Substitutions in an antibody Fv against CutA

This site on the divalent-cation tolerance protein CutA poses a mixed chemical problem. Its helices expose leucine, methionine and alanine among acidic and basic side chains, and the neighboring loops add more charges and exposed backbone. A binder has to cover nonpolar surface while compensating the polar groups it takes away from water.

Target sequence: MTTQFKLIFTTCKDNDEARLLAMALIEKKLAACVNILPAMTSIYIWEGEVAEATEVKLLIKTKADKMNDVFLTLKDLHSYEVPEIQVVDVATGNLAYFNWMDEVLH

Starting Fv: VH: QVQLVQSGAEVKKPGASVKVSCKASGYTLRFRYTHWVRQAPGQGLEWMGWIQALLGSINYAQKVQGRVTMTADTSTSTAYMDLRSLRSDDTAVYYCARPASRRNGDVWGQGTTVTVSS VL: DIVMTQTPLSLSVTPGQPASISCKSSQSLVDEQGDTELYWYLQKPGQPPQLLIYEVSNRASGVPDRFSGSGSGTDFTLKISRVEAEDVGIYYCMQDLNKTVTFGQGTKVEIK

Modelled complex:
Amino acid sequence: MTTQFKLIFTTCKDNDEARLLAMALIEKKLAACVNILPAMTSIYIWEGEVAEATEVKLLIKTKADKMNDVFLTLKDLHSYEVPEIQVVDVATGNLAYFNWMDEVLH
Amino acid sequence: QVQLVQSGAEVKKPGASVKVSCKASGYTLRFRYTHWVRQAPGQGLEWMGWIQALLGSINYAQKVQGRVTMTADTSTSTAYMDLRSLRSDDTAVYYCARPASRRNGDVWGQGTTVTVSS
Amino acid sequence: DIVMTQTPLSLSVTPGQPASISCKSSQSLVDEQGDTELYWYLQKPGQPPQLLIYEVSNRASGVPDRFSGSGSGTDFTLKISRVEAEDVGIYYCMQDLNKTVTFGQGTKVEIK
């Protein structure tokens, strides 16, 4: 059983992009809160070699009925052609925090 | 249809100022960078600066710093470039542009000719 | 400011022949993410500029595959494998590292 609330992760090139996406989602009332996580190291395989990049991760706190518009906004504004966008269901949490999320996402 | 439409040609005397408008349609100007680029007759492209209205950030080219002001009006989806203390070497075509991203191509205005002559 | 130097400044090409334009930057254009912030634009006669190549070698949407970009660090090349009449115009390299922009001087390509 899960709530109507969602956490959406996306990875940005740099802090300026992260701020622009976060502020756009808040201004459009598509997220109640967006956390910008400090710069991280991404390690992955690219063309058969281990590759490394500095990136910034967004944690987007939203509701199920906003998800489609969040996806559209991220795809429209994101600098990556194939951006990471992953959704996690929120099983439970603090009721007061959820009530606040409902209020600001009204 | 994504486009940028600029205000019409201007003829100015040295010492005057000019304000060029750039109206965006087909996208939300506030969420994108808007650049200004000029081109003097027979010359190459010269970047003047950019504005990002949502972040409240602006960056001016050093050559025009102190004489230029870039603004945006989100209610009309219009960016403005105001160049003051005009000189004859400010005679140019002035372009506004939304730069390309990996998902969206660049968009340029049609250009605004500014002629500064005594 | 990062200086962008193009060579040649003018190029006269027989239709169907290849063309090559060099662009050199005064410093590396590689950013903190490992991306190289080098772009190519074409300005056809009487038109605003239009993007051809982003991040060294990626063709913008609708750009024919006869255009290719290459290079690294400070040395970059735009190649046109077979020049056509519609390719006439002025080609600019451009950098936008560190949120500031500079253009090369431009290379005028003409058909002879």

All structures and outcomes here are computed, so each verdict rests on prediction and none on an assay. Binder residues carry H: or L: for the heavy or light chain, and target residues have no prefix. Numbering is sequential along each chain.

1. The mutant combines H:L54A, H:L55I and L:Q33S. In CDR-H2, H:Leu54 rests on Met23 and Ala24, and H:Leu55 on Arg19 and Leu20. In CDR-L1, L:Gln33 lies against Lys13 and hydrogen-bonds to its backbone. The prediction flags a possible affinity gain, and this becomes the running best. H:Ala54 only grazes the helix, H:Ile55 adds Asp16 contact and a backbone hydrogen bond to Arg19, and L:Ser33 stays against Lys13. Elsewhere, H:Phe31 reaches Leu20, and hydrogen bonds form to the backbones of Ser79 and Thr54 while one to Glu81 disappears. The interface may be settling differently, but this mutant alone cannot assign the credit.

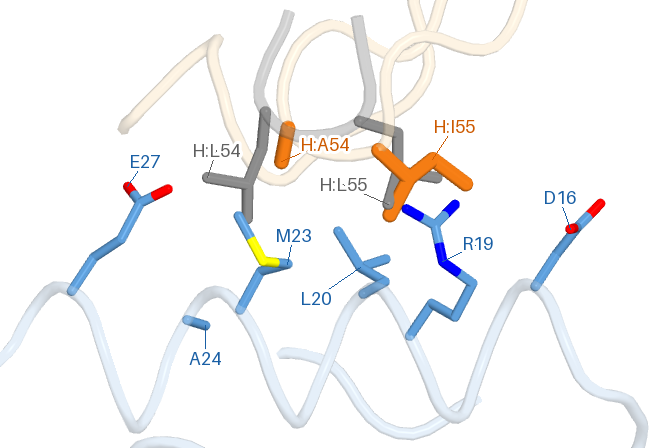
H:L55I and H:L54A beside Asp16, Arg19, Leu20, Met23 and Ala24, with old side chains gray, new ones orange and target residues blue. Dashes in these pictures mark polar contacts in a single prediction; the discussion ignores those that don't recur across predictions.

2. L:S33Q restores glutamine where serine touches Lys13. Applied to this binder, it is predicted to be neutral for binding, so serine stays. Glutamine hydrogen-bonds to the backbones of Lys13 and Thr54, but L:Asp31 and L:Asp35 lose their salt bridges to Lys13, and L:Glu32 its backbone bond to Thr54. The gains and losses plausibly cancel.

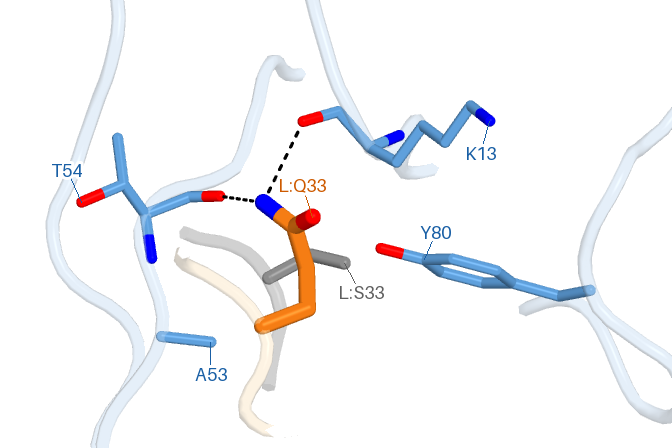
L:S33Q with Lys13, Ala53, Thr54 and Tyr80.

3. L:S33I puts a branched hydrocarbon in place of the same serine beside Lys13. In the model, it renders the binder less sticky toward the target and is dropped. Isoleucine lies against Tyr80 instead, H:Arg102 loses Ser79 and Tyr80, and the L:Asp31 bridge to Lys13 opens. The nonpolar side chain may favor the aromatic ring at the expense of the surrounding fit.

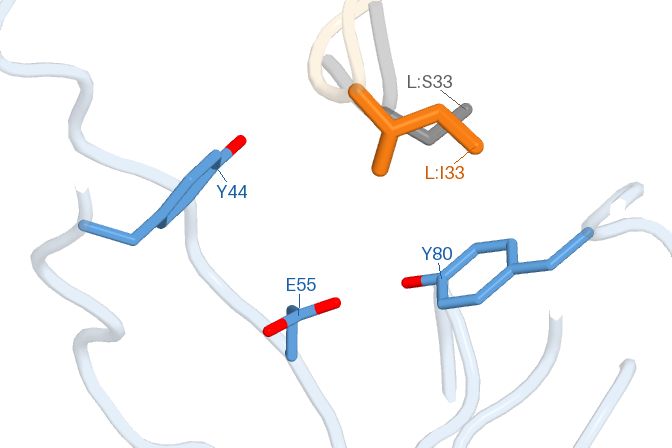
L:S33I with Tyr44, Glu55 and Tyr80, the old binder laid onto the new pose.

4. H:I55L returns leucine where isoleucine covers Asp16, Arg19 and Leu20. Placed in the running best, it seems inconsequential for predicted binding, and isoleucine stays. Leucine covers the same three residues without the backbone bond to Arg19, so either isomer appears to serve. With two of the first mutant's substitutions individually reversed at no clear cost, H:L54A is the likeliest source of that gain, though only by elimination.

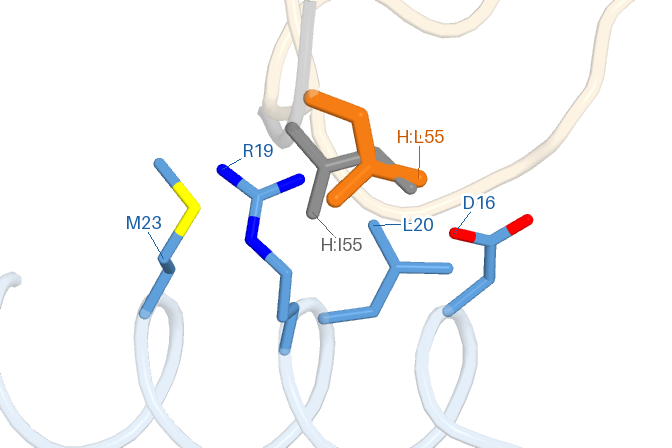
H:I55L with Asp16, Arg19, Leu20 and Met23.

5. H:I55T, L:S33R and L:D35S alter the isoleucine on the Leu20 helix, the serine against Lys13 and an aspartate salt-bridged to that lysine. For this mutant, the interface is predicted to bind far worse, and the running best stands. No reliable pose emerges, so new contacts are unknown. Less nonpolar cover for Leu20 and a more positive loop facing Lys13 could both contribute.

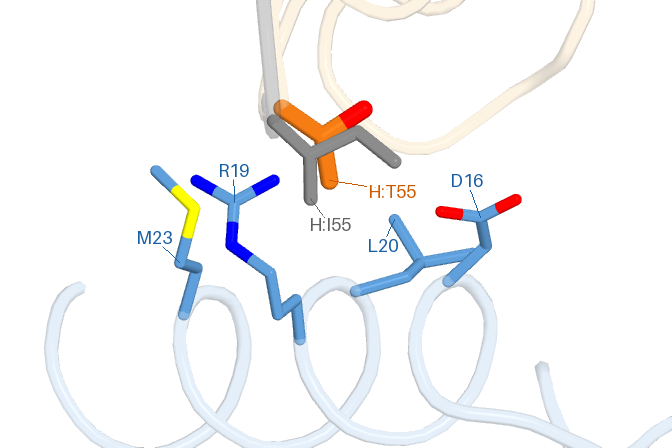
H:I55T with Asp16, Arg19, Leu20 and Met23.

6. H:R30K, H:R32Y and H:I55Q come together. In CDR-H1, H:Arg30 pairs with Glu27, and H:Arg32 pairs with Asp76 while leaning on Leu77; H:Ile55 covers Leu20 and its neighbors. The mutant is expected to bind much more weakly than the running best and is set aside. Its placement on the target is uncertain. Tyrosine cannot replace a salt bridge, and glutamine brings an amide to a nonpolar contact, but these possible costs cannot be separated.

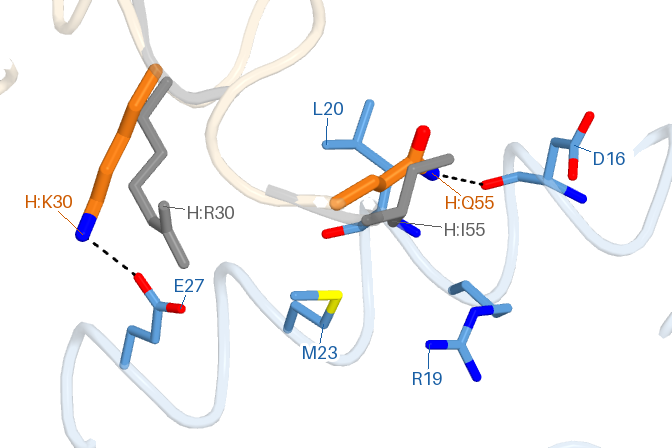
H:I55Q and H:R30K with Asp16, Arg19, Leu20, Met23 and Glu27.

7. H:F31Y adds a hydroxyl to the CDR-H1 ring that sits among Leu20, Ala24, Glu27, Lys28 and Leu77. The computed result flags a possible affinity gain, and the mutant becomes the running best. Tyrosine keeps the packing against Leu20, Ala24, Lys28 and Leu77 and hydrogen-bonds to Glu27. The benefit probably comes from satisfying a carboxylate at the rim of the patch while still covering its nonpolar center.

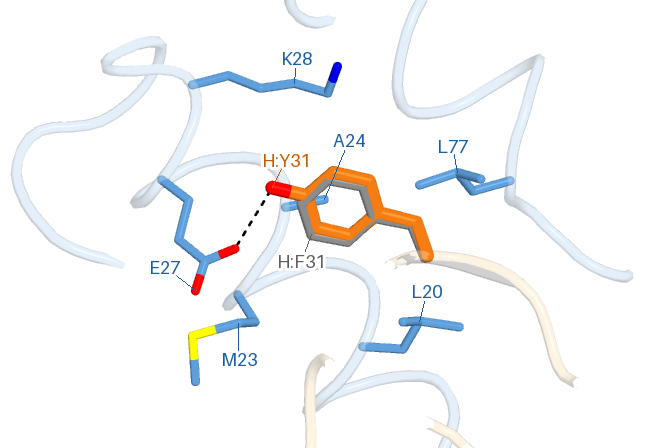
H:F31Y with Leu20, Met23, Ala24, Glu27, Lys28 and Leu77.

8. H:R30H, H:R32E and L:G34K replace the arginines paired with Glu27 and Asp76, along with a glycine that has no steady target contact. Together they are predicted to be detrimental to binding and are not kept. H:His30 hydrogen-bonds to Glu27, H:Glu32 finds no lasting partner, and L:Lys34 just brushes Glu52. H:Tyr31 also loses Leu77, and H:Gln52 loses Leu20. Charge reversal near Asp76 is a reasonable suspect, although it is not tested alone.

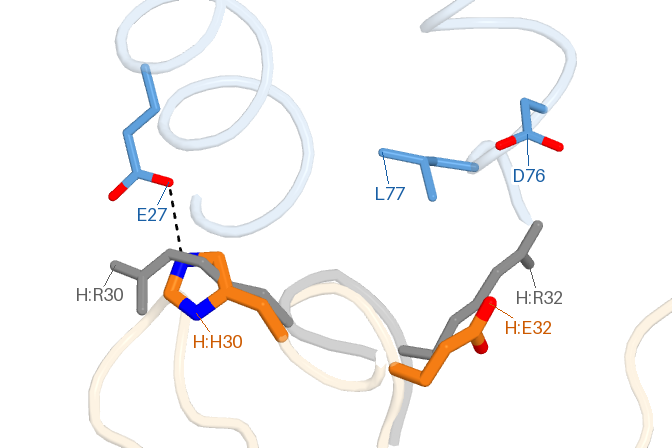
H:R30H and H:R32E with Glu27, Asp76 and Leu77.

9. H:Y31F, H:A54S and H:S101Y change the tyrosine bonded to Glu27, the alanine grazing Leu20 and Met23, and a CDR-H3 serine in slight contact with Asp76. As modelled, they render the binder far less sticky, and the running best is unchanged. There is no trustworthy pose to inspect. Phenylalanine is tolerated in earlier designs, so the lost hydroxyl seems an incomplete explanation; bulk at H:101 or polarity at H:54 may add to it.

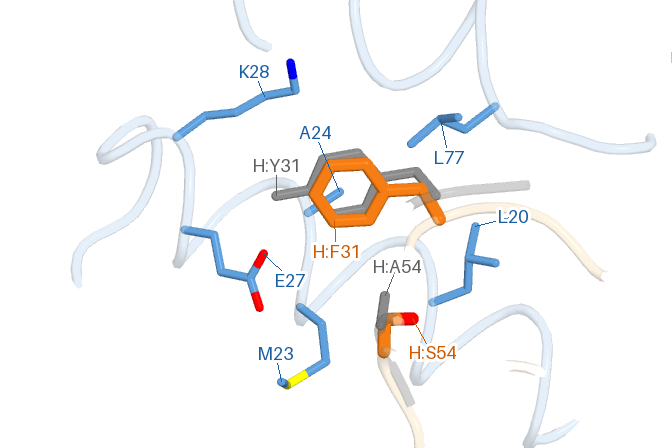
H:Y31F and H:A54S with Leu20, Met23, Ala24, Glu27, Lys28 and Leu77.

10. L:D31W, L:S33T and L:E37W replace two acids salt-bridged to Lys13 and the serine lying against it. In the running best, the set seems unfavorable to predicted binding and is dropped. L:Trp31 hardly reaches Lys13, L:Trp37 makes no steady contact, and L:Thr33 skims Tyr44, Glu55 and Tyr80. The unchanged L:Asp35 loses its bridge too. Dismantling the acidic cluster around the lysine is the likely cost, and new packing between L:Glu32 and Ala53 apparently does not repay it.

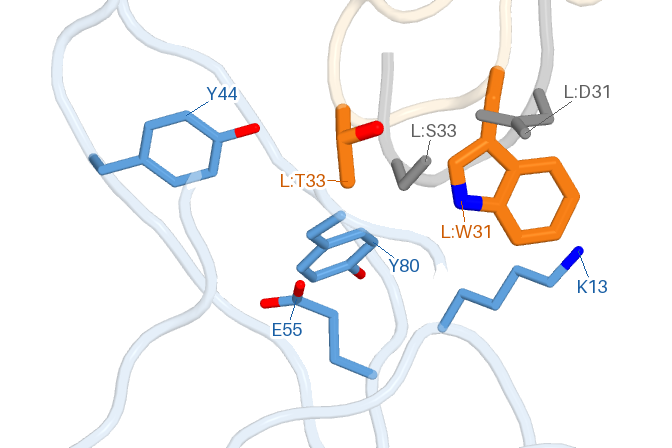
L:S33T and L:D31W with Lys13, Tyr44, Glu55 and Tyr80, the old binder laid onto the new pose.

11. H:R102G removes the side chain of a CDR-H3 arginine that lies along Tyr80 and Glu81 and hydrogen-bonds to the Ser79 backbone. For this mutant, the modelled interface binds better, making it the running best. Glycine holds Ser79 backbone to backbone, and the framework residue L:Tyr54 now touches and hydrogen-bonds to Glu81, while H:Ile55 loses its backbone bond to Arg19. Shedding a long, flexible side chain may let the binder sit more easily against this target loop.

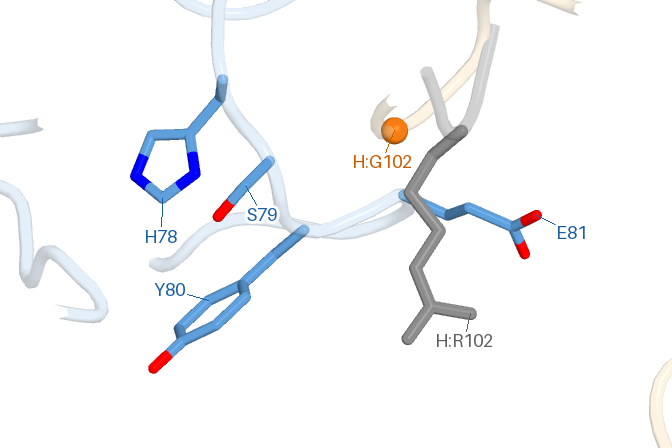
H:R102G with His78, Ser79, Tyr80 and Glu81.

12. L:Y54H puts a smaller ring in place of the tyrosine bonded to Glu81. The mutant is expected to bind on par with the running best, which keeps tyrosine. Histidine makes only glancing contact with Glu81. The tyrosine's hydrogen bond therefore seems to add little and is unlikely to explain the preceding gain.

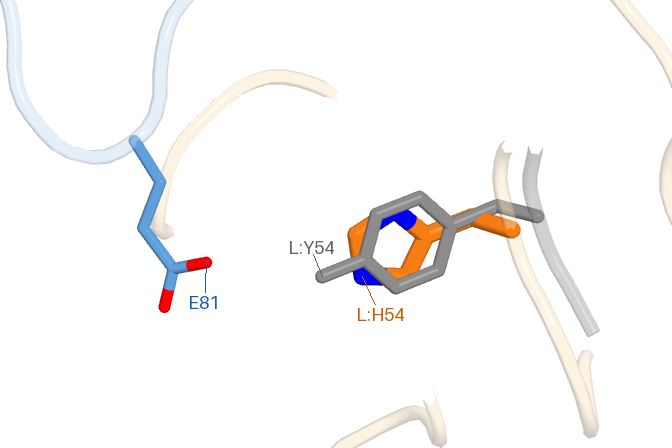
L:Y54H with Glu81.

13. L:D35M exchanges an aspartate salt-bridged to Lys13 for an uncharged thioether side chain. The prediction flags a possible large affinity loss, and aspartate stays. Methionine has no stable target contact. Lys13 also loses its bridge from L:Asp31 and a hydrogen bond from L:Ser33, and H:Ile55 loses Asp16. The aspartate may help organize the loop around the lysine. Since mutant 2 loses both bridges harmlessly while retaining the acids, local charge or loop shape may matter more than any one modelled ion pair.

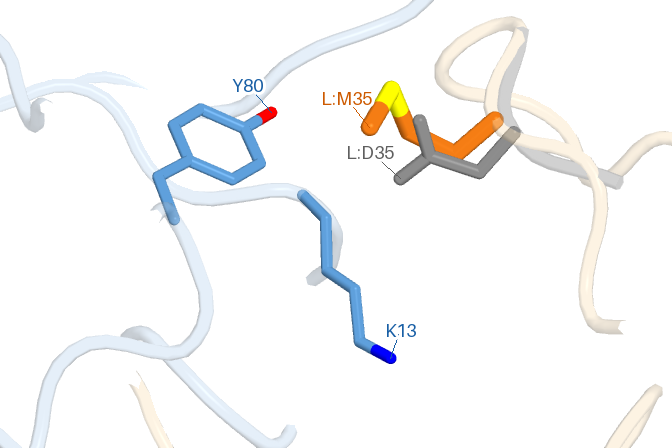
L:D35M with Lys13 and Tyr80.

14. H:A54R, H:I55W and L:E37M change the two CDR-H2 residues facing the Leu20 helix and a glutamate paired with Lys13. Applied to this binder, they are predicted to be strongly detrimental to binding and are discarded. The model settles on no dependable pose. Crowding at the helix, positive charge near Arg19 and a missing acid at Lys13 are all candidate causes.

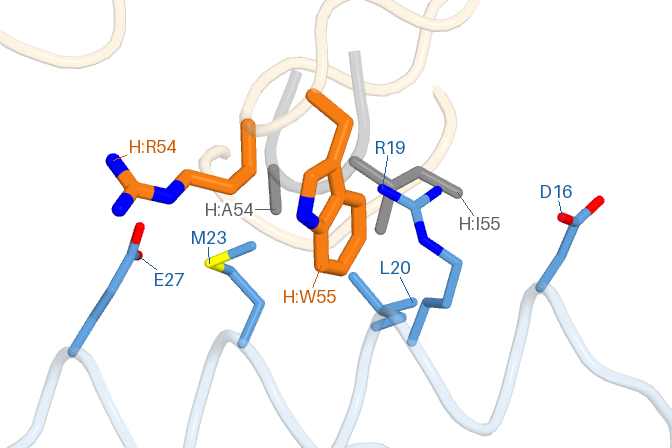
H:I55W and H:A54R with Asp16, Arg19, Leu20, Met23 and Glu27, the mutant laid onto the earlier design's pose.

15. L:Y54R places a positive side chain where tyrosine contacts Glu81. In the model, the binder is no more or less sticky toward the target, and tyrosine stays. Despite its complementary charge, arginine forms no persistent contact. Like the histidine result, this suggests a peripheral, tolerant position.

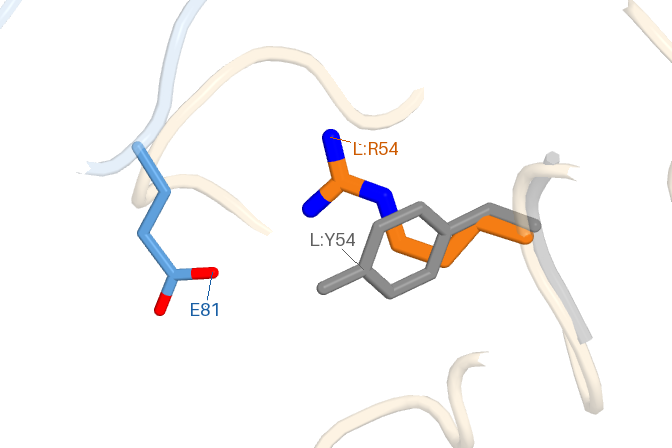
L:Y54R with Glu81.

The overall best is mutant 11, which carries H:F31Y, H:L54A, H:L55I, H:R102G and L:Q33S. It ranks far above the start in predicted binding, and its interface is modelled with confidence.

Final Fv: VH: QVQLVQSGAEVKKPGASVKVSCKASGYTLRYRYTHWVRQAPGQGLEWMGWIQAAIGSINYAQKVQGRVTMTADTSTSTAYMDLRSLRSDDTAVYYCARPASGRNGDVWGQGTTVTVSS VL: DIVMTQTPLSLSVTPGQPASISCKSSQSLVDESGDTELYWYLQKPGQPPQLLIYEVSNRASGVPDRFSGSGSGTDFTLKISRVEAEDVGIYYCMQDLNKTVTFGQGTKVEIK

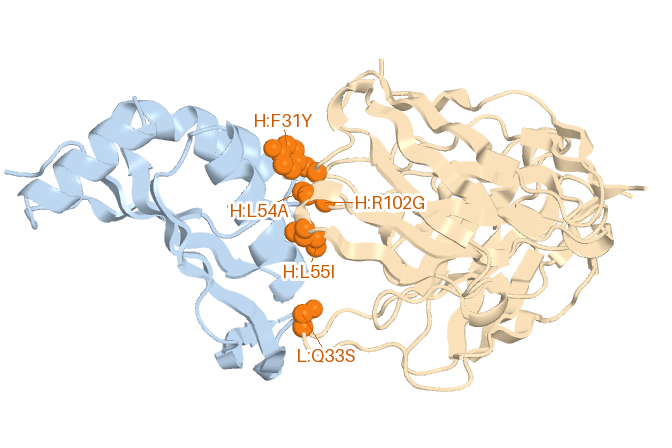
The whole final complex, with the target pale blue, the binder pale orange and side chains that differ from the start as orange spheres.

On the target's helices, the predictions favor an aromatic ring at H:31 over Leu20, Ala24, Lys28 and Leu77, preferably tyrosine to bond with Glu27. Arginines at H:30 and H:32 flank it and pair with Glu27 and Asp76, although their value is tested only in combinations. Isoleucine or leucine suits H:55, probably best beside a small residue such as alanine at H:54.

At the target's loops, the predictions favor acids at L:31, L:35 and L:37 around Lys13, with the clearest evidence for L:Asp35, and a polar serine or glutamine at L:33. Glycine is preferred to arginine at H:102, where backbone alone holds Ser79. L:Lys99 pairs with Asp14 and Asp16 but is never varied, while L:54 accepts tyrosine, histidine or arginine. The predictions argue against stripping acids from CDR-L1 and against isoleucine at L:33. Less certainly, since these changes come only in combinations, they also disfavor an acid at H:32, polar or very large side chains at H:55, and added bulk at H:54 or H:101.